# Side-chain changes in a nanobody against an XRE family regulator

The surface this nanobody covers lies on an XRE family transcriptional regulator from Bacteroidota. It is mostly helical, with an adjoining loop, and mixes hydrophobic side chains with polar and charged ones. All structures and binding effects described here are computed, and none is measured experimentally.

Target sequence: MPKQSSLLGTALRQQRESKKLLLRQVAAAIEVDTAFISKVERGEKRASKEQLRKLATVLDLTEPFLSKLWLADKLIETIKGEDQASEALKLAAKQLKQTI

Starting nanobody: EVQLLESGGGLVQPGGSLRLSCAASGRIDIIDYSAWFRQAPGKERELVSEIEDSGSTTYADSVKGRFTISRDNSKNTLYLQMNSLKPEDTAVYYCNAFALAGGEFQLYWGQGTLVTVSS

The two are predicted to dock like this:
């Protein structure tokens, strides 16, 4: 099954299902339509940072955790299929270590 | 199938200590994130503490200085050392992890362990 959902989408769906919540209940809680939540869970749409904060509250998860997954999804999408993806990530991590 | 199993809960007097453990059963390749949550009677579940793969930790204000989260990566076991326990710490404590197993990262929850702090 190569067409994968996102890291964020997987965590959101699993937590929603464990809490026995429907897509529409989550959508209502963060003031979006149901289709949007469904697409976010499948990795077809990207939530805004404000929506991550609301999702964390609704789903009993933390915003830093969701933000990490959100960023990881963006990075993976950017470098997926690139021959130098792994080496580029290693270099980026080294550079970040020097500036932080 | 991967399951998280909490242990170490029980009845303790105010001021006492307990150490909670959360062991993973099944094959886990990587643990990215681990946390303890708790739910007191009549309340919503709340974060107690979390630990990132880097070792960076976060604590709820109500437990800061009294509780310590740690992880033994060689055993895939998460711990919560709880000192100076108060009646307000009475709750079911849940282990939570985001982990790579079977080729995908997934979110896992334990079934909970009860901690009761009373005279």
């Amino acid at each position: 099954m190569p067409k994968q959902s996102s890291l964020l989408g997987t965590a959101l769906r699993q937590q929603r299902e464990s809490k026995k919540l429907l897509l529409r209940q989550v959508a209502a809680a963060i003031e979006v339509d149901t289709a949007f939540i469904s697409k976010v869970e499948r990795g077809e749409k990207r939530a805004s940072k404000e929506q991550l904060r609301k999702l964390a509250t609704v789903l009993d998860l933390t915003e830093p955790f969701l933000s990490k997954l959100w960023l990881a999804d963006k990075l993976i999408e950017t470098i997926k299929g690139e021959d130098q993806a792994s080496e580029a990530l290693k270099l980026a991590a080294k550079q970040l270590k020097q500036t932080i | 199938e991967v399951q998280l199993l909490e242990s170490g809960g029980g009845l303790v007097q105010p001021g006492g200590s307990l150490r909670l453990s959360c062991a993973a059963s099944g094959r886990i390749d990587i643990i990215d994130y681990s946390a303890w949550f708790r739910q007191a009677p009549g309340k919503e579940r709340e974060l107690v503490s979390e630990i990132e793969d880097s070792g960076s930790t976060t604590y709820a204000d109500s437990v800061k200085g009294r509780f310590t989260i740690s992880r033994d990566n060689s055993k895939n076991t998460l711990y919560l050392q709880m000192n100076s326990l108060k009646p307000e710490d009475t709750a079911v404590y849940y282990c939570n992890a985001f982990a790579l197993a079977g080729g995908e990262f997934q979110l896992y929850w334990g079934q909970g362990t009860l901690v009761t702090v009373s005279s």

Residues are numbered sequentially along each chain, not by an antibody scheme. In the starting model, the binder's CDR3 lies against target Leu7, Gln14, Gln15, Phe65 and Leu69, while CDR1 and CDR2 reach Thr62, Phe65 and Lys68. Every mutation is in the binder, and each variant is compared with the baseline, the best design so far.

## 1. Positions 98 and 106

This variant changes phenylalanine 98 to threonine and glutamine 106 to histidine, both in CDR3. Phe98 packs against target Leu7, Phe65 and Leu69, and Gln106 hydrogen-bonds to target Gln14.

The predicted interaction suffers greatly, and the baseline stands. No reliable binding arrangement emerges. Small, polar threonine probably covers the hydrophobic patch poorly, although histidine may also contribute.

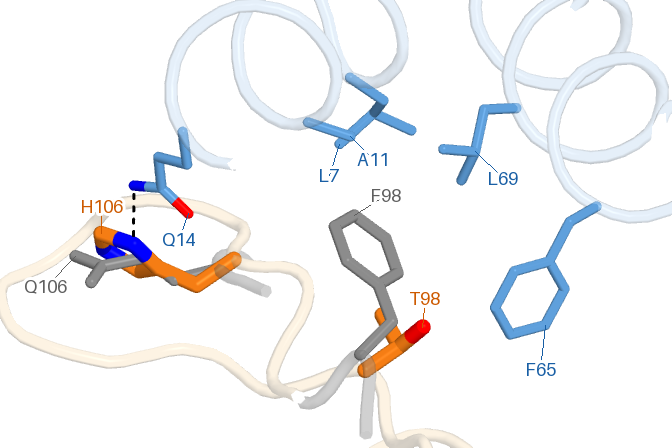
Phenylalanine 98 to threonine and glutamine 106 to histidine near target Leu7, Gln14, Phe65 and Leu69, with old side chains gray, new ones orange and target residues blue. Throughout, dashed lines are the polar contacts of just the one model drawn; the text follows the consensus of the predictions, so the two can differ.

## 2. Positions 52 and 107

The mutations are glutamate 52 to leucine in CDR2 and leucine 107 to methionine in CDR3. Glu52 forms a salt bridge with target Lys68. Leu107 touches target Gln14, Gln15 and Phe65, with a backbone hydrogen bond to Gln14.

In silico, the pair looks like an upgrade, and it becomes the baseline. Leu52 packs against target Pro64 and Phe65, while Met107 keeps the glutamine contacts but leaves Phe65. The binder shifts, gaining hydrogen bonds from Asp32 to target Lys68 and from Arg45 to target Ser18, and losing one from Trp109 to target Gln15. Burying nonpolar surface may be worth more than the salt bridge, but neither mutation can be credited alone.

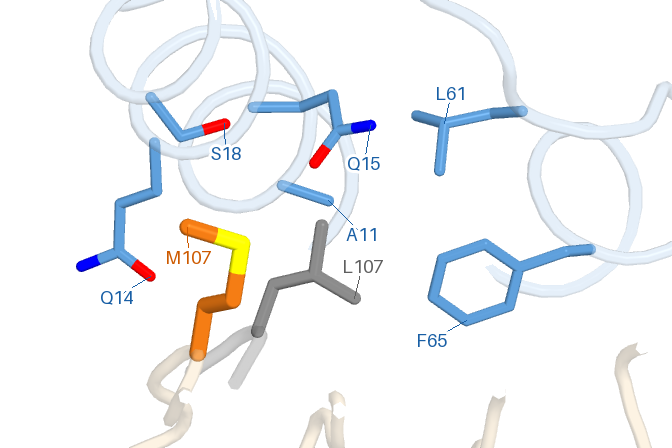
Leucine 107 to methionine near target Gln14, Gln15 and Phe65.

## 3. Positions 33 and 106

Here tyrosine 33 goes to glycine in CDR1, and glutamine 106 to glycine. Tyr33 rests on target Phe65, and Gln106 now only grazes target Gln14.

For this binder, the pair is predicted to help binding, and both mutations are carried forward. Gly33 makes no lasting contact, and Gly106 only brushes target Thr10 and Gln14. Binder Phe98 regains target Leu69, lost in the previous step, while Phe105 leaves it. The contacts do not readily explain the gain, though glycine may let the loops settle more easily.

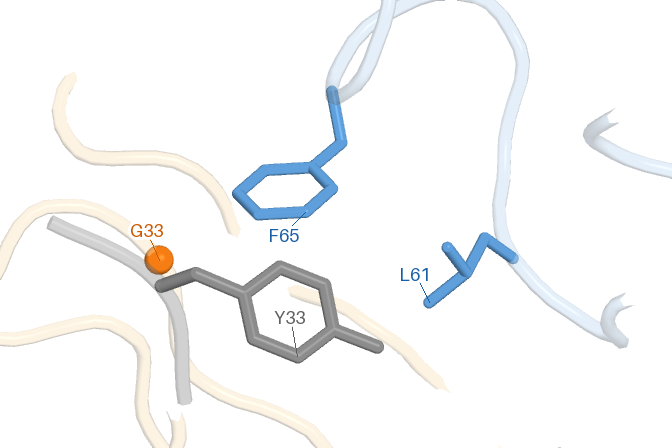
Tyrosine 33 to glycine near target Leu61 and Phe65.

## 4. Positions 33 and 58

This variant takes glycine 33 to arginine and, in CDR2, threonine 58 to tyrosine. Gly33 has no steady partner, while Thr58 touches target Thr62.

When these mutations are introduced, the modelled complex is tighter, and the variant becomes the baseline. Arg33 lies against target Phe65, Tyr58 covers Thr62, and framework Phe37 gains contact with target Asp60. Arginine's long chain and flat charged tip suit an aromatic neighbor, and tyrosine offers a broader face than threonine, so either could contribute.

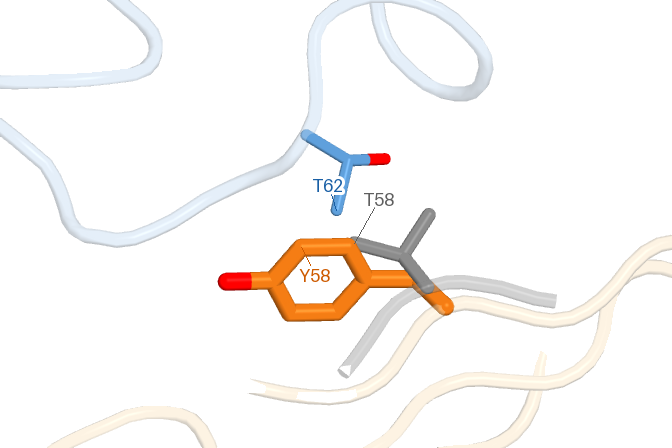
Threonine 58 to tyrosine beside target Thr62.

## 5. Positions 98 and 105

Two CDR3 rings change: phenylalanine 98 to methionine and phenylalanine 105 to valine. Phe98 sits against target Ala11, Phe65 and Leu69. Phe105 touches target Leu7 and has a backbone hydrogen bond with Gln4.

Were the binder to take on both, the expected result would be a loss of binding, so neither is kept. Met98 retains the old partners and adds Leu7, while Val105 touches Leu7 without the hydrogen bond. That missing bond, or the loss of rigid ring surfaces, may account for the decline.

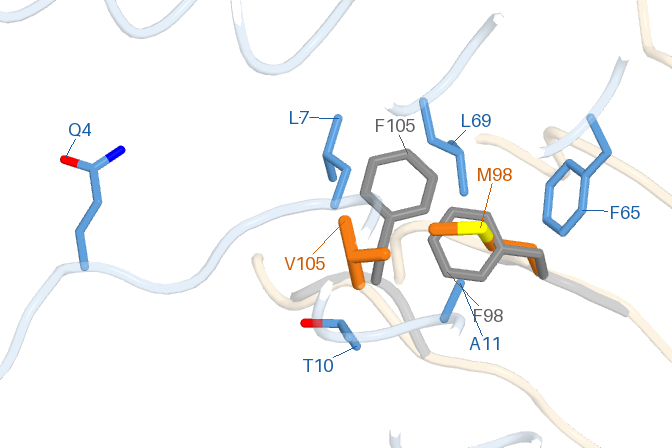
Phenylalanine 98 to methionine and phenylalanine 105 to valine among target Gln4, Leu7, Ala11, Phe65 and Leu69.

## 6. Positions 32 and 58

The mutations are aspartate 32 to glycine in CDR1 and tyrosine 58 to serine. Asp32 holds target Lys68 through a salt bridge and a backbone hydrogen bond, and Tyr58 covers target Thr62.

The computed interaction suffers severely, and the variant is dropped. The model cannot place the binder with confidence. Removing a charge pair and a packing surface together probably leaves too little support.

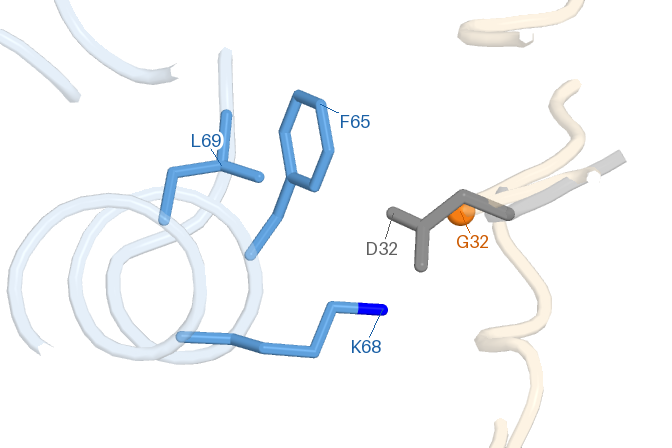
Aspartate 32 to glycine near target Phe65, Lys68 and Leu69, with the variant superimposed on the baseline's pose.

## 7. Positions 52 and 53

Within CDR2, leucine 52 goes to phenylalanine and aspartate 53 to arginine. Leu52 contacts target Pro64 and Phe65, and Asp53 just reaches target Lys68.

Computationally, this looks like a wash, and the baseline remains. Phe52 keeps both partners, Arg53 finds none, and binder Asp32 loses its backbone bond to Lys68. Position 52 seems to accept a larger hydrophobe, and position 53 appears peripheral.

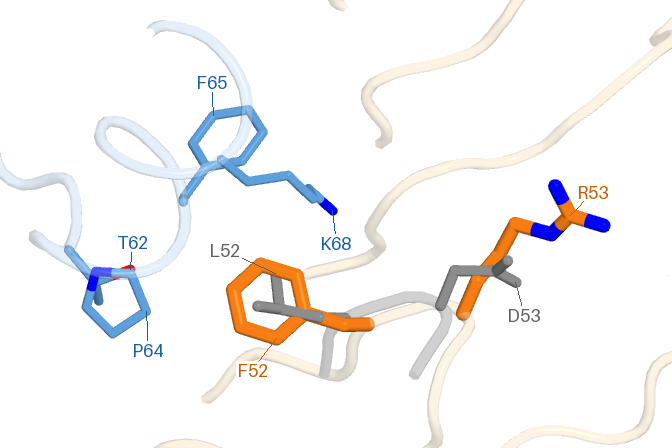
Leucine 52 to phenylalanine and aspartate 53 to arginine near target Pro64, Phe65 and Lys68.

## 8. Positions 98 and 105

This variant changes phenylalanine 98 to tryptophan and phenylalanine 105 to methionine. The original rings cover target Ala11, Phe65 and Leu69, and target Leu7, respectively.

The pair is predicted to be binding-neutral and is not adopted. Trp98 extends its reach to target Leu7 and Thr10, and Met105 preserves both the Leu7 contact and the backbone bond to target Gln4. The patch apparently has room for a larger ring, and position 105 need not be aromatic in this pairing.

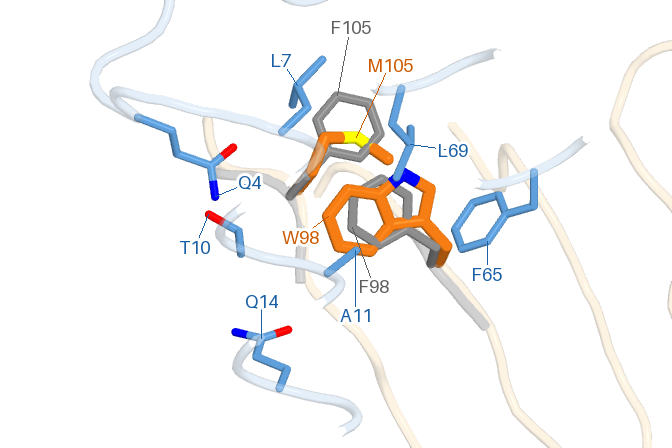
Phenylalanine 98 to tryptophan and phenylalanine 105 to methionine among target Leu7, Thr10, Ala11, Phe65 and Leu69.

## 9. Positions 50 and 58

In CDR2, glutamate 50 goes to aspartate and tyrosine 58 to arginine. Both original residues touch target Thr62, and Glu50 also hydrogen-bonds to it.

With these mutations, the predicted complex is weaker, so the baseline holds. Asp50, one carbon shorter, loses contact. Arg58 forms a salt bridge with target Asp60 and hydrogen-bonds to the backbone of Asp60 and Leu61. However, the binder shifts and loses its hydrogen bonds to target Lys68 and Ser18. The new bonds seemingly fail to repay those lost.

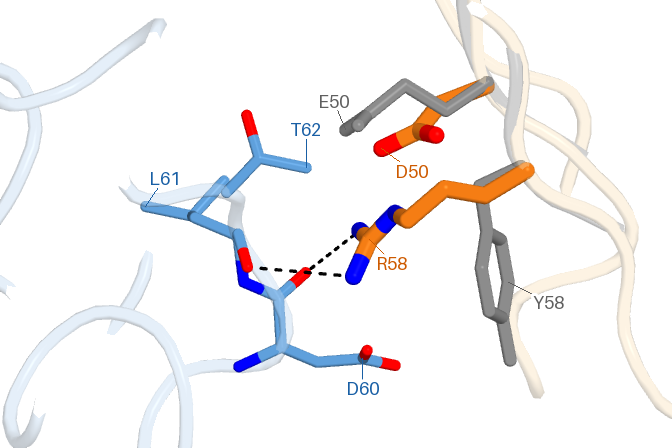
Tyrosine 58 to arginine and glutamate 50 to aspartate near target Asp60, Leu61 and Thr62, with the old binder superimposed on the new pose.

## 10. Positions 30 and 52

The mutations are isoleucine 30 to tyrosine in CDR1 and leucine 52 to methionine. Ile30 has no regular target contact, while Leu52 meets target Pro64 and Phe65.

Taking on both would bring essentially no change in predicted binding, and neither is retained. Tyr30 also stays clear of the target. Met52 keeps both partners and adds target Lys68, again suggesting that several hydrophobic shapes fit here.

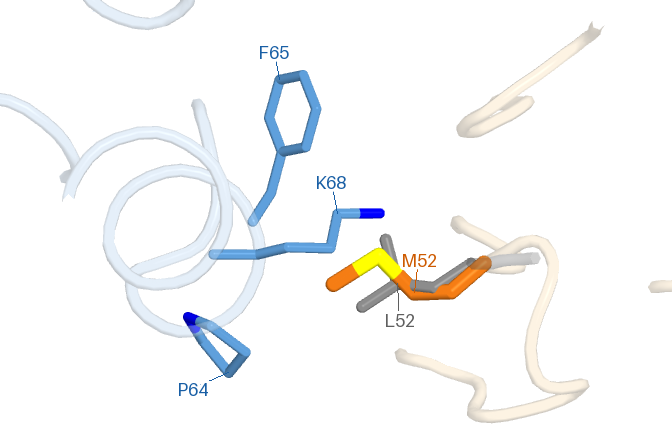
Leucine 52 to methionine near target Pro64, Phe65 and Lys68.

## 11. Positions 105 and 107

Here phenylalanine 105 goes to tryptophan and methionine 107 to phenylalanine. Phe105 engages target Gln4 and Leu7, and Met107 lies along target Gln14 and Gln15.

The modelled interaction is largely unaffected, leaving the baseline in place. Trp105 keeps the same partners, while Phe107 packs against target Ala11, Gln15 and Phe65. Both backbone hydrogen bonds, to Gln4 and Gln14, survive, which may explain the tolerance.

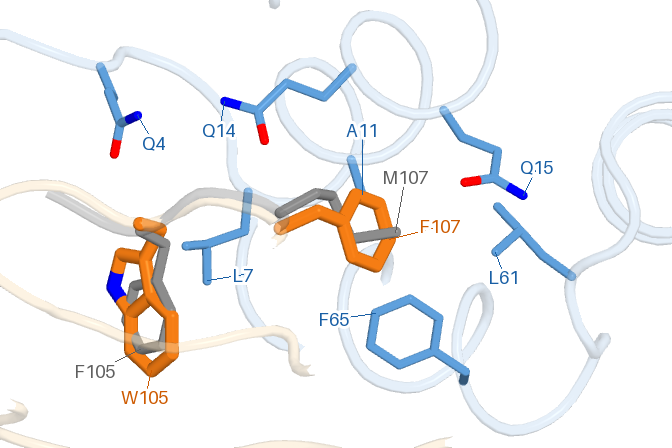
Methionine 107 to phenylalanine and phenylalanine 105 to tryptophan near target Gln4, Leu7, Ala11, Gln14, Gln15 and Phe65.

## 12. Positions 33 and 105

This variant combines arginine 33 to tyrosine with phenylalanine 105 to tryptophan. Arg33 rests on target Phe65, and Phe105 contacts target Gln4 and Leu7.

In silico, the combination looks like a downgrade, and it is set aside. Both new residues keep those partners, though binder Met107 loses target Gln15. Since Trp105 is tolerated in variant 11, Tyr33 is the likelier cause, but the contacts do not show why.

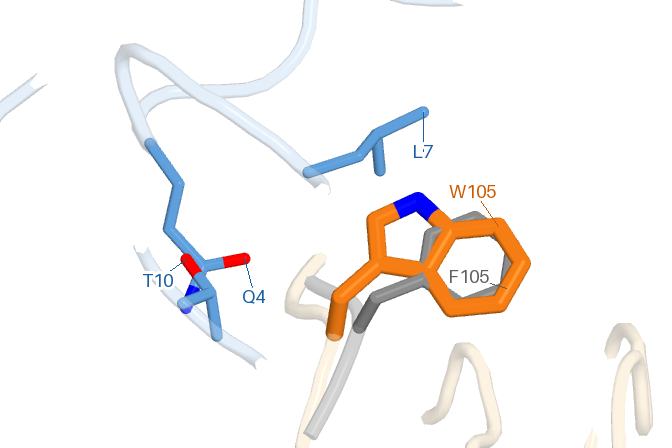
Phenylalanine 105 to tryptophan near target Gln4, Leu7 and Thr10.

## 13. Positions 29 and 107

The mutations are aspartate 29 to serine in CDR1 and methionine 107 to leucine. Asp29 has no stable partner, while Met107 contacts target Gln14 and Gln15.

For this binder, the pair is computed to be neutral, and the baseline stays. Ser29 remains out of contact. Leu107 keeps both glutamines and the backbone bond, and adds target Ala11. Restoring leucine at no apparent cost suggests that Leu52 supplies most of the gain in variant 2.

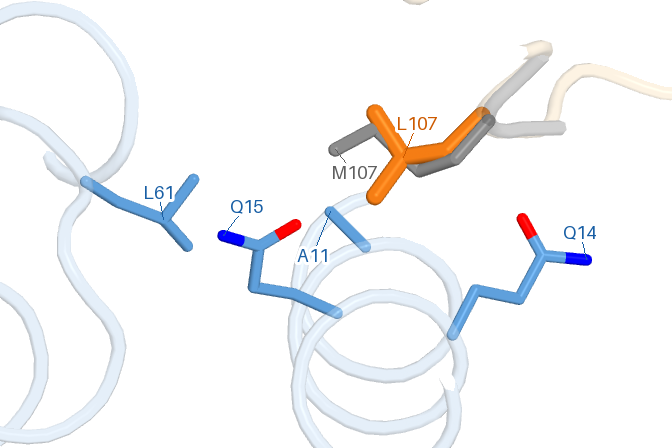
Methionine 107 to leucine near target Ala11, Gln14 and Gln15.

## 14. Positions 33 and 58

Here arginine 33 goes to valine and tyrosine 58 to tryptophan. The original residues lie against target Phe65 and Thr62, respectively.

Once both are introduced, the modelled complex is weaker, and the variant is discarded. Each keeps its partner, but binder Phe37 and Leu47 lose target Asp60, and Leu52 loses target Pro64. Bulky tryptophan may disturb the fit along this loop, or valine may be a poor substitute for arginine.

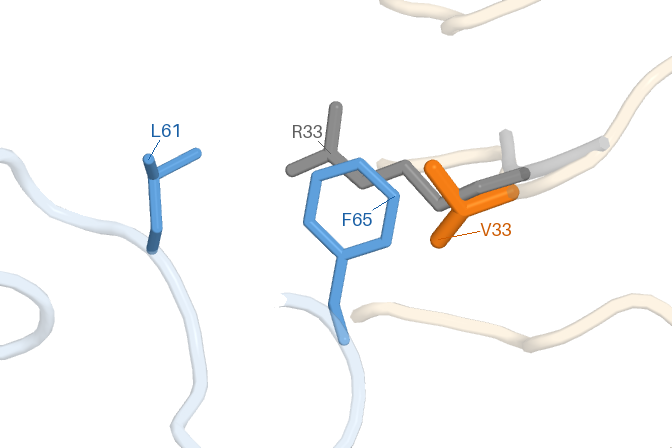
Arginine 33 to valine near target Leu61 and Phe65.

## 15. Positions 50 and 106

This variant takes glutamate 50 to isoleucine and glycine 106 to glutamate. Glu50 hydrogen-bonds to target Thr62, while Gly106 skims target Thr10 and Gln14.

Adopting both would bring a large predicted loss of binding, so the baseline stands. Ile50 touches Thr62 but cannot hydrogen-bond through its side chain, and Glu106 gains no partner. Hydrogen bonds to target Lys68, Ser18 and Asp60 also disappear. Together with variant 9, this suggests that position 50 needs both reach and polarity.

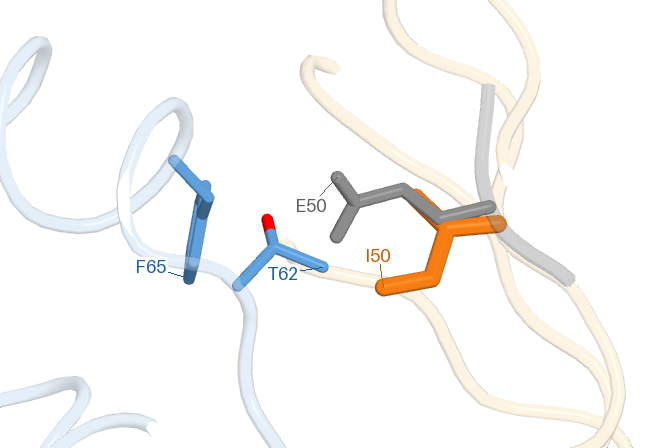
Glutamate 50 to isoleucine near target Thr62 and Phe65.

## 16. Positions 98 and 106

The mutations are phenylalanine 98 to leucine and glycine 106 to proline. Phe98 spans target Ala11, Phe65 and Leu69, and Gly106 lightly touches target Thr10 and Gln14.

The predicted interaction suffers badly, and neither is kept. Leu98 reaches only Phe65, Pro106 grazes Gln14, and neighboring Phe105 loses its backbone bond to target Gln4. Leucine probably underfills the patch, while proline may constrain the loop unfavorably.

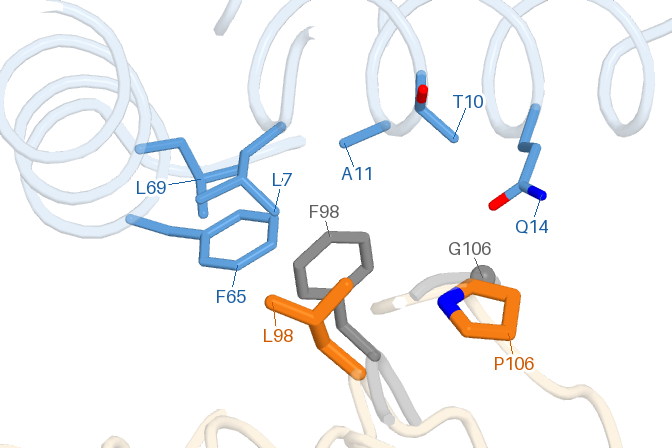
Phenylalanine 98 to leucine and glycine 106 to proline near target Thr10, Ala11, Gln14, Phe65 and Leu69.

## 17. Positions 98 and 105

Here phenylalanine 98 goes to methionine and phenylalanine 105 to histidine. Phe98 covers target Ala11, Phe65 and Leu69, and Phe105 engages target Gln4 and Leu7.

By computation, this looks like a major downgrade, and the baseline remains. Met98 misses Leu69, and His105 exchanges both partners for target Thr10. Variant 5 differs only in having valine at 105 and loses less, suggesting that the Leu7 site prefers a nonpolar side chain.

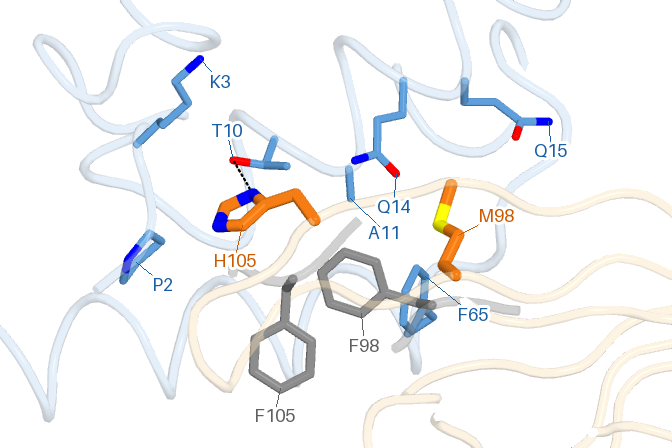
Phenylalanine 98 to methionine and phenylalanine 105 to histidine near target Thr10, Ala11 and Phe65.

## 18. Positions 98 and 105

This variant changes phenylalanine 98 to lysine and phenylalanine 105 to serine. Between them, the rings cover target Leu7, Ala11, Phe65 and Leu69.

The pair is predicted to hinder binding severely and is rejected. No dependable pose is found. A charged chain and a small hydroxyl group are probably poor partners for this hydrophobic surface.

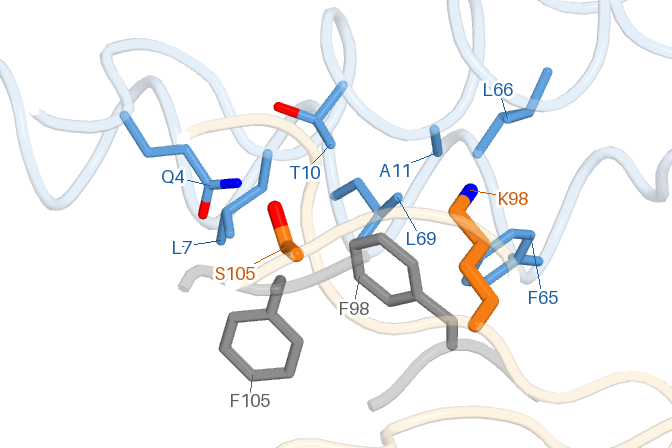
Phenylalanine 98 to lysine and phenylalanine 105 to serine near target Leu7, Ala11, Phe65 and Leu69, with the variant superimposed on the baseline's pose.

## The resulting design

The best design is variant 4, which carries Arg33, Leu52, Tyr58, Gly106 and Met107. Its interface is modelled with confidence, and its predicted binding is far better than that of the starting nanobody.

Final nanobody: EVQLLESGGGLVQPGGSLRLSCAASGRIDIIDRSAWFRQAPGKERELVSEILDSGSTYYADSVKGRFTISRDNSKNTLYLQMNSLKPEDTAVYYCNAFALAGGEFGMYWGQGTLVTVSS

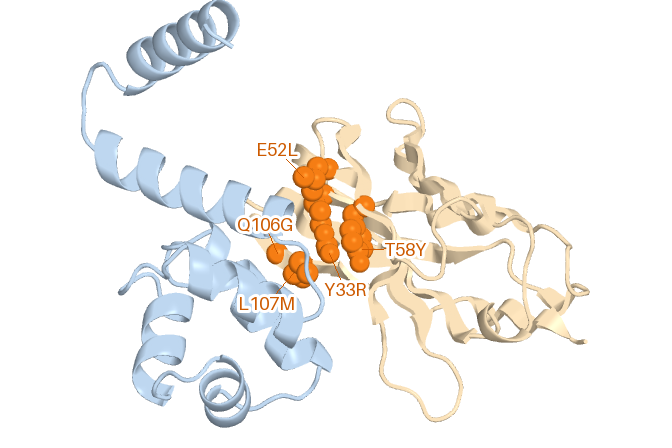
The whole final complex, with the target pale blue, the binder pale orange and side chains that differ from the start shown as orange spheres.

## What this target wants from a binder

Because the mutations come in pairs, single-position preferences remain inferences. The predictions favor broad hydrophobic coverage of target Leu7, Ala11, Phe65 and Leu69, with phenylalanine or tryptophan at binder position 98 and a large nonpolar residue at 105. Leucine, methionine or phenylalanine suits both position 52, against target Pro64 and Phe65, and position 107, beside target Gln14 and Gln15. Arginine at 33 and glycine at 106 appear preferable to the alternatives tried.

Around this core, the predictions favor keeping binder Asp32 paired with target Lys68, and binder Glu50 and Tyr58 on target Thr62. They also favor preserving the backbone hydrogen bonds to target Gln4, Gln14 and Asp60, and the bond from framework Arg45 to target Ser18. They argue against nonaromatic residues at 98, polar ones at 105, a shorter or nonpolar residue at 50, and new contacts made at the expense of established ones.